The surface this binder covers, on a bacterial methyltransferase domain-containing protein, is made largely of loops. It offers a group of tyrosines, a histidine-proline-lysine stretch, and a patch where small side chains lie among charged ones.

Target sequence: MEIKDWDKTYHGQGHVSKLAPAQFLQDNIALLPKGKALDLAMGEGRNALYLASHGYVVTAIDGSEAAVEKCLQLARERGVLINGVVGDLTCYSIPPEEYDLIINFYYLQRDLIPKIKSGLRPGGMVVFETYTEEQGRYGHPKNPAYLLKTNELLHSFIDYKVIVYRELVLNVKEAGKEKALASIIAQKP

The binder is a 65-residue minibinder, which starts as: EIDLSDYSIHQQKEIAREMIEEAYDSGDEDLFERVSEDVINFFKSMKSKKLLEEIKNIIEKVKSR

Predicted starting complex, target first:
Amino acid sequence: MEIKDWDKTYHGQGHVSKLAPAQFLQDNIALLPKGKALDLAMGEGRNALYLASHGYVVTAIDGSEAAVEKCLQLARERGVLINGVVGDLTCYSIPPEEYDLIINFYYLQRDLIPKIKSGLRPGGMVVFETYTEEQGRYGHPKNPAYLLKTNELLHSFIDYKVIVYRELVLNVKEAGKEKALASIIAQKP
Amino acid sequence: EIDLSDYSIHQQKEIAREMIEEAYDSGDEDLFERVSEDVINFFKSMKSKKLLEEIKNIIEKVKSR
């Protein structure tokens, strides 16, 4: 187990595994176009940092100033650049056809979906993953406003080329760690 | 004990509200105080006074029901 505590200063709060990029993003990174990427509702930047380390020019937005600052601190220490934006996603405007890649993990704001579509360049891709209604059986979130209905994410991008789609429950053999998710990678025509 | 780091900040706040409300609605005062303390401790790690005050306000609103 490790004792390199100075190297764990960022991880000294027990955040090492918690700042790992989403598995769905890691598993599919080779499918994604290179270039400019936007991370919506980035949190502390686990996915933004991962994309930046893979050569993307990353803009990442979150409503929390503390989260953006922590992400920028980690970016400096890892020697990568992130354009961190503190902003309210309910009124955020995505410049049209600006991004090769837009990612959205564990955040559901349905009126962002048309903005994601507008913000992608032709041939650009969205990677989107969050909880379905089935999650209420396993824990949080339980508010229906933050839960995708069956096949909703697929239907939301039906006009795109769907590269990967899954709707499933992860970790079914680990009681209390189940995640009922829908995940999509879709390419703008 | 509470780990919300997989979620966006917005989802973290919404889940925290749900947890606090469930604990309060259970009628178990010790559970409510433990869950509230655990949620506060998680958000302290963010080192944001504003975010922590938002969480404290959520707890107070629930108590005033």

All structures and outcomes here are computed, not measured in an assay. Each design mutates the template, the best binder so far, and is compared with it.

The first design changes aspartate 6 to tyrosine and methionine 19 to serine. In the template, Asp6 forms salt bridges with target Arg46 and Lys179 and a backbone hydrogen bond to Arg46, while Met19 packs on target His140. How do these mutations alter the interaction?

Prediction: It is diminished, and no reliable binding pose emerges. Serine may be too short to cover His140, though either mutation could be responsible.

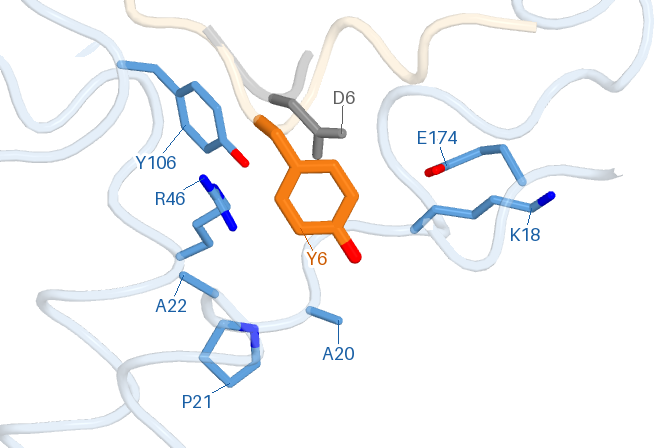
Aspartate 6 to tyrosine near target Arg46 and Tyr106, with the old side chain gray, the new one orange and target residues blue. The close-ups each come from a single predicted structure, whose polar contacts are dashed; a bond that most other predictions lack is treated as absent in the text.

Glutamate 22 forms a salt bridge with target Lys142, while lysine 47 has no lasting contact. Can you change glutamate 22 to glutamine and lysine 47 to glutamate without losing binding?

Prediction: No, binding likely drops, and the binder's placement becomes uncertain. Neutral glutamine cannot keep the salt bridge, which is the more plausible cause.

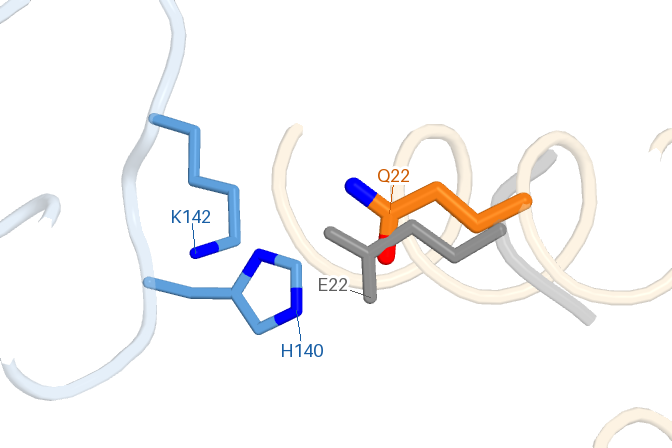
Glutamate 22 to glutamine, with target His140 and Lys142.

Tyrosine 7 packs on and hydrogen-bonds to target Tyr131, and glutamate 14 rests on target Tyr146. Is binding lower or higher after changing tyrosine 7 to arginine and glutamate 14 to lysine?

Prediction: Lower, with no dependable pose. Added positive charge may suit this surface poorly, but the two effects cannot be separated.

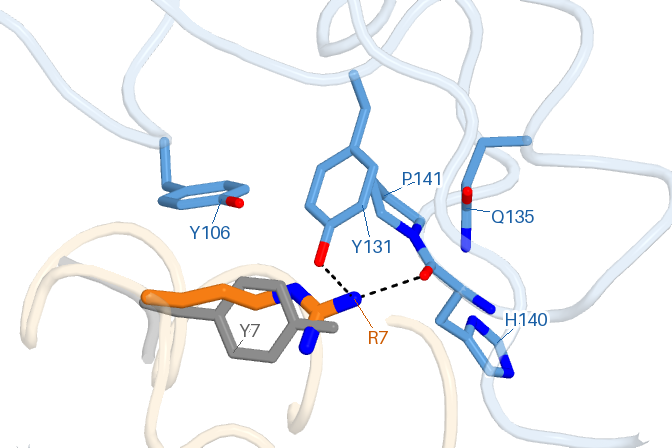
Tyrosine 7 to arginine, with target Tyr106 and Tyr131.

Now take aspartate 6 to phenylalanine and serine 45 to aspartate. Asp6 pairs with target Arg46 and Lys179, and Ser45 grazes target Lys70. Is this an improvement or a regression?

Prediction: Neither; it performs on par. Phe6 keeps the backbone hydrogen bond and packs on target Arg46, Asp45 forms a salt bridge with target Lys70, and binder Tyr7 gains contact with target Tyr106. The salt bridges of Asp6 appear replaceable.

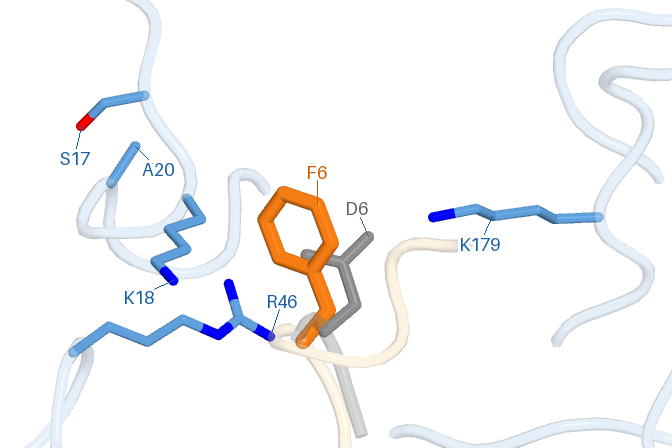
Aspartate 6 to phenylalanine, with target Arg46 and Lys179.

Isoleucine 15 packs on target His140 and Pro141, and methionine 19 on His140. Glutamate 18 lies against target Pro141 and Lys142, hydrogen-bonding to His140 and the backbone of Lys142 and Asn143. How does changing isoleucine 15 to glutamate, glutamate 18 to lysine and methionine 19 to leucine alter the interaction?

Prediction: It is diminished, leaving no credible pose. Lysine cannot accept hydrogen bonds as glutamate does, and position 15 trades a nonpolar contact for a charge. Either could disturb the hold on this loop.

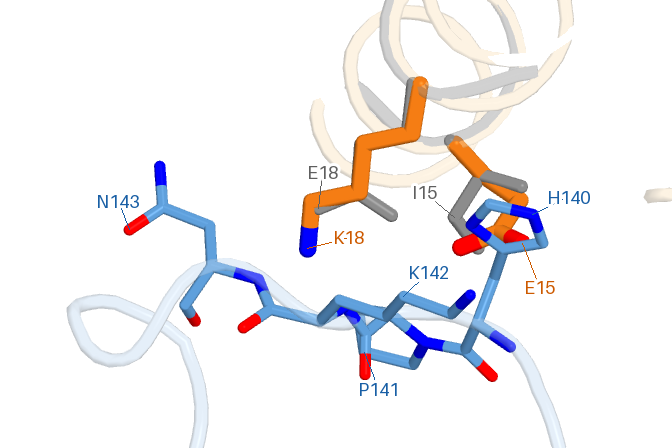
Glutamate 18 to lysine and isoleucine 15 to glutamate, laid onto the template's pose beside target His140 to Asn143.

Aspartate 3 touches target Lys18. Serine 8 sits against target Ala41 and Tyr107 and hydrogen-bonds to the Tyr106 backbone. Is it safe to change aspartate 3 to lysine and serine 8 to phenylalanine?

Prediction: No, binding likely falls, and no clear pose is found. A ring may not fit where serine sat, and the new lysine could be repelled by target Lys18.

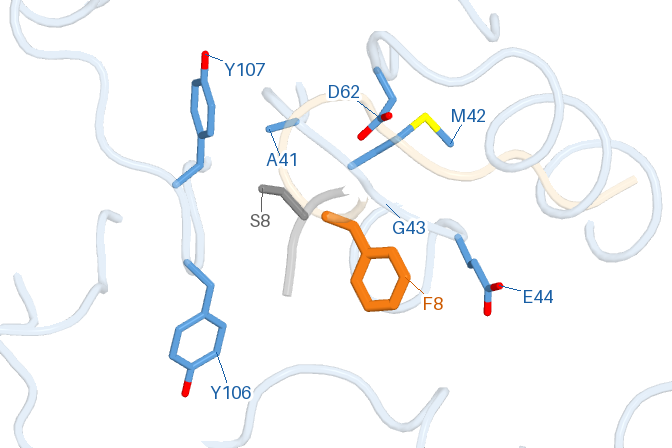
Serine 8 to phenylalanine, laid onto the template's pose near target Ala41, Tyr106 and Tyr107.

Next come aspartate 3 to leucine, at the contact with target Lys18, and aspartate 6 to threonine, at the contacts with target Arg46 and Lys179. Is binding lower or higher?

Prediction: Lower, without a trustworthy pose. Removing two acids near basic residues may cost too much, though the contacts do not settle the cause.

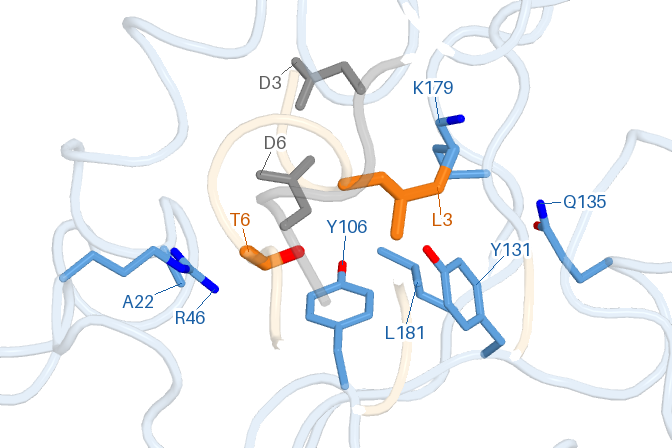
Aspartate 6 to threonine and aspartate 3 to leucine, with target Arg46, Tyr106 and Lys179.

Consider aspartate 6 to glycine, tyrosine 7 to leucine and glutamine 11 to methionine. The old residues meet target Arg46 and Lys179, Tyr131, and Tyr146, respectively. Is this an improvement or a regression?

Prediction: A large improvement, and all three mutations enter the template. The pose shifts: Gly6 keeps the backbone bond to target Arg46, Leu7 packs on target Tyr106, and Met11 reaches target Tyr107, Pro141 and Tyr146. Binder Gln12 gains a hydrogen bond to target Glu44. Flexible, nonpolar methionine plausibly suits those rings while glycine lets the loop settle, but no single mutation can take the credit.

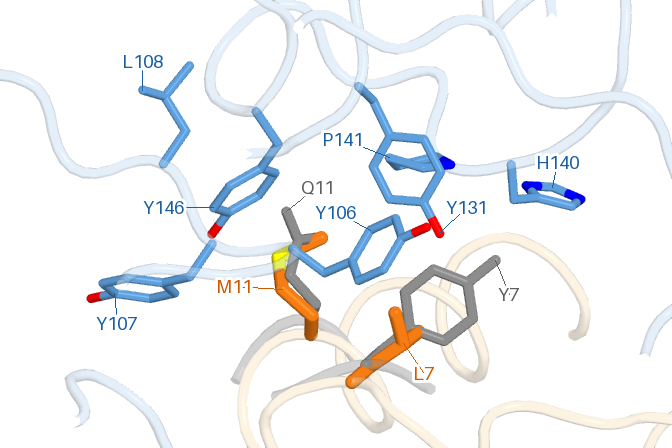
Glutamine 11 to methionine and tyrosine 7 to leucine, with target Tyr106, Tyr107, Pro141 and Tyr146.

In this template, serine 8 packs on target Ala41 and methionine 46 on target Glu44. What do serine 8 to alanine and methionine 46 to asparagine do to the interaction?

Prediction: They leave it essentially unaltered. Ala8 touches target Ala41 and Tyr107, Asn46 only brushes target Lys18, Glu44 and Lys70, and binder Ile9 picks up target Gly43. Small size seems to matter more than a hydroxyl at position 8. The template stays.

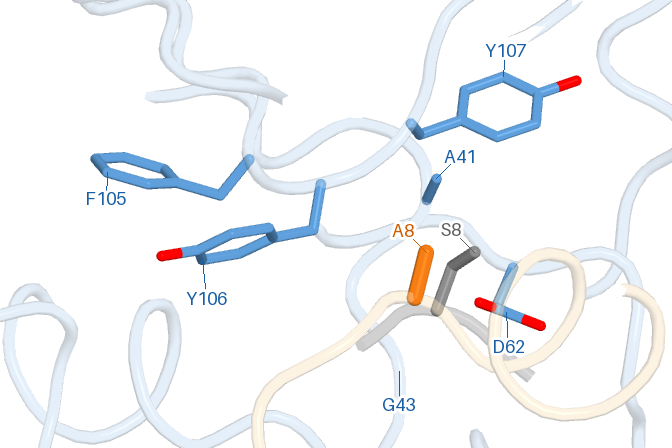
Serine 8 to alanine, with target Ala41 and Tyr107.

Isoleucine 9 packs on target Ser64 and Ala67, and serine 48 just reaches target Ala66. Can you change isoleucine 9 to leucine and serine 48 to proline without losing binding?

Prediction: No, binding likely drops sharply. The pose moves, Leu9 keeps target Ser64 but loses Ala67, and Pro48 packs on target Ala66. Leucine's different branching may fit less well, or proline may distort the binder's loop.

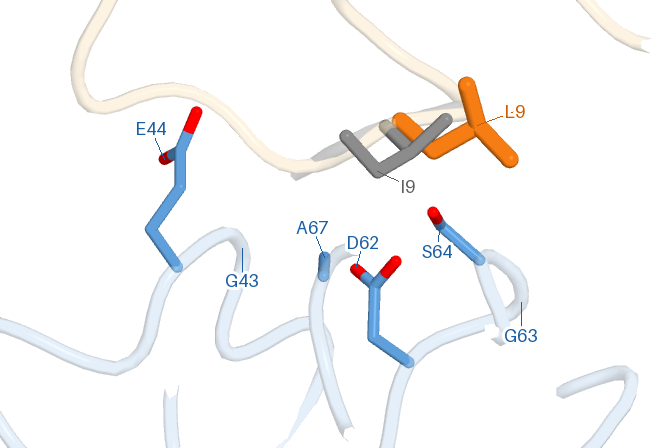
Isoleucine 9 to leucine, with target Ser64 and Ala67.

Leucine 7 rests on target Tyr106, and lysine 47 has no regular partner. Is binding lower or higher with leucine 7 to histidine and lysine 47 to glutamate?

Prediction: Higher, and both mutations are carried forward. His7 packs on target Tyr106 and hydrogen-bonds to Tyr131, while Glu47 makes no consistent contact. The pose shifts, giving binder Ile9 a backbone bond to target Asp62 and taking binder His10 off target Tyr107. A polar ring that serves both tyrosines is the likelier explanation.

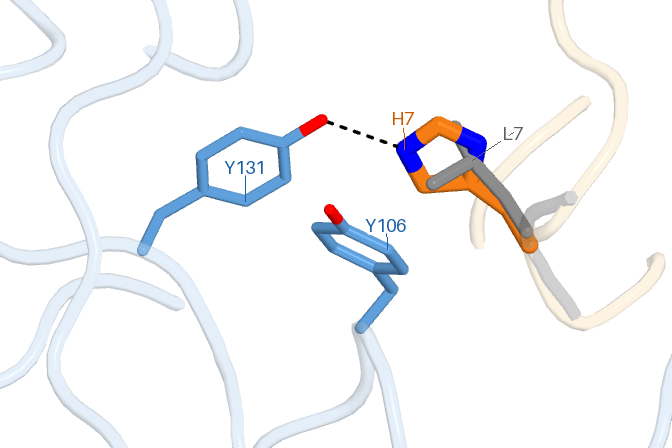
Leucine 7 to histidine, with target Tyr106 and Tyr131.

Aspartate 3 now skims target Lys18, and glutamate 18 contacts target His140 through Asn143. Is changing aspartate 3 to glutamate and glutamate 18 to aspartate an improvement or a regression?

Prediction: A large regression. Asp18 retains only packing on target His140 and a bond to the Lys142 backbone, Glu3 grazes His140, and binder Gln12 loses its bond to target Glu44. The charges are unchanged, so the shorter reach at position 18 is a likely cause.

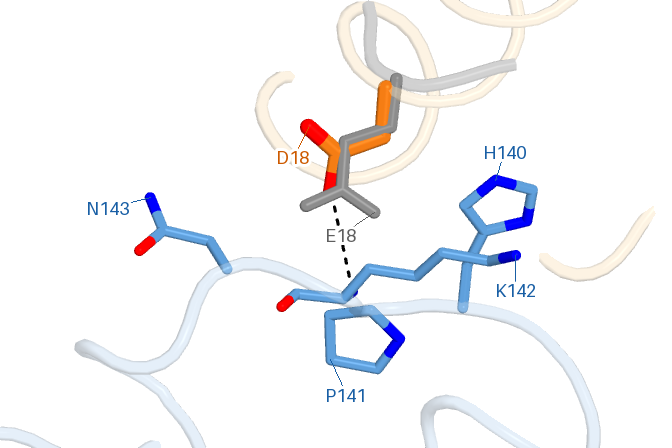
Glutamate 18 to aspartate, with target His140 to Asn143.

Methionine 11 lies against target Tyr107, Pro141 and Tyr146, and glutamate 18 bonds to the neighboring His140 loop. How do methionine 11 to tyrosine and glutamate 18 to isoleucine alter the interaction?

Prediction: It is greatly diminished, with no convincing pose. Isoleucine's side chain cannot hydrogen-bond, and a rigid tyrosine may crowd the target's rings.

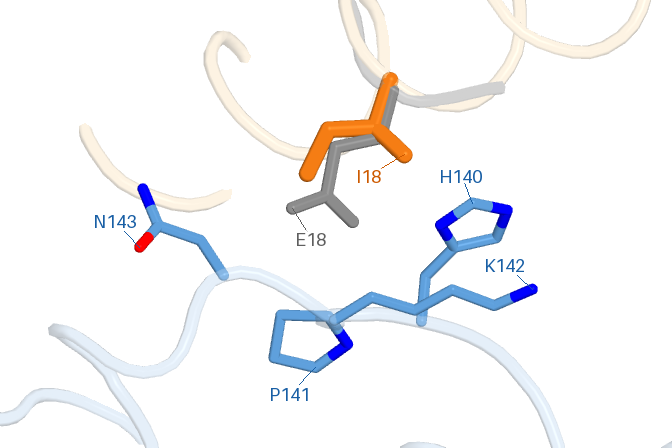
Glutamate 18 to isoleucine, laid onto the template's pose beside target His140 to Asn143.

Glutamate 22 hydrogen-bonds to target His140 and pairs with Lys142, beside the bonds that glutamate 18 makes to the same loop. Can you safely combine glutamate 18 to isoleucine with glutamate 22 to tyrosine?

Prediction: No, binding likely falls steeply, and the pose is unresolved. Losing both carboxylates probably deprives this loop of its polar partners.

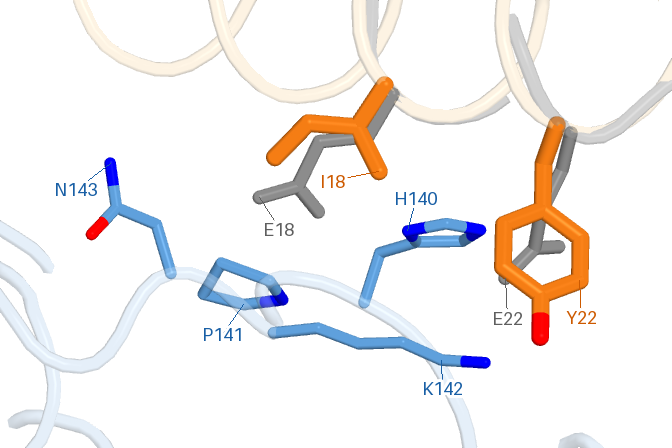
Glutamate 22 to tyrosine and glutamate 18 to isoleucine, laid onto the template's pose near target His140 and Lys142.

Serine 45 and serine 48 lightly touch target Lys70 and Ala66, respectively. Is binding lower or higher after serine 45 to tyrosine and serine 48 to aspartate?

Prediction: Higher, and both mutations are kept. Tyr45 packs on target His15, Val16 and Glu44 and hydrogen-bonds to Glu44, while Asp48 rests on target Ala66. Binder Ser5 gains packing and a hydrogen bond with target His15, and binder Gly6 a backbone bond to target Glu44. Packing is lost between binder His10 and target Tyr146, and between binder Met46 and target Glu44. The tyrosine probably helps by reaching surface that serine could not.

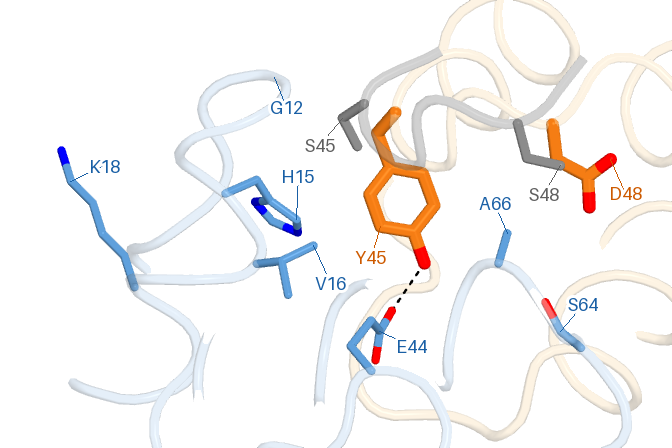
Serine 45 to tyrosine and serine 48 to aspartate, with target His15, Val16, Glu44 and Ala66.

That design is the best overall, with a confidently modelled interface and far better predicted binding than the start: EIDLSGHSIHMQKEIAREMIEEAYDSGDEDLFERVSEDVINFFKYMEDKKLLEEIKNIIEKVKSR

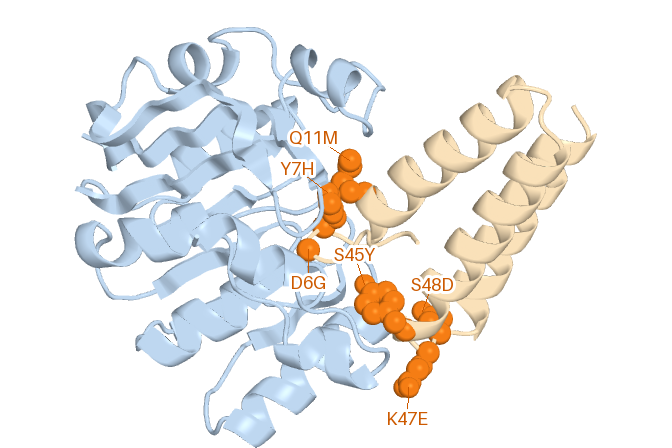
The final complex, with the target pale blue, the binder pale orange and side chains that differ from the start as orange spheres.

For this target, the predictions favor glutamates at binder positions 18 and 22, facing target His140 to Asn143, with nonpolar Ile15 and Met19 alongside. They favor methionine at 11 and histidine at 7 against the target's tyrosines, glycine at 6, a small residue at 8, and isoleucine at 9 over target Ser64 and Ala67. Tyrosine at 45 extends the interface to target His15 and Val16, accompanied by acids at 47 and 48 near target Lys70 and Ala66.

They disfavor shortening or replacing Glu18, neutralizing Glu22, placing a large ring at 8 or 11, and adding positive charge along the binder's first loop and helix. Every mutation came with at least one other, so each preference remains an inference.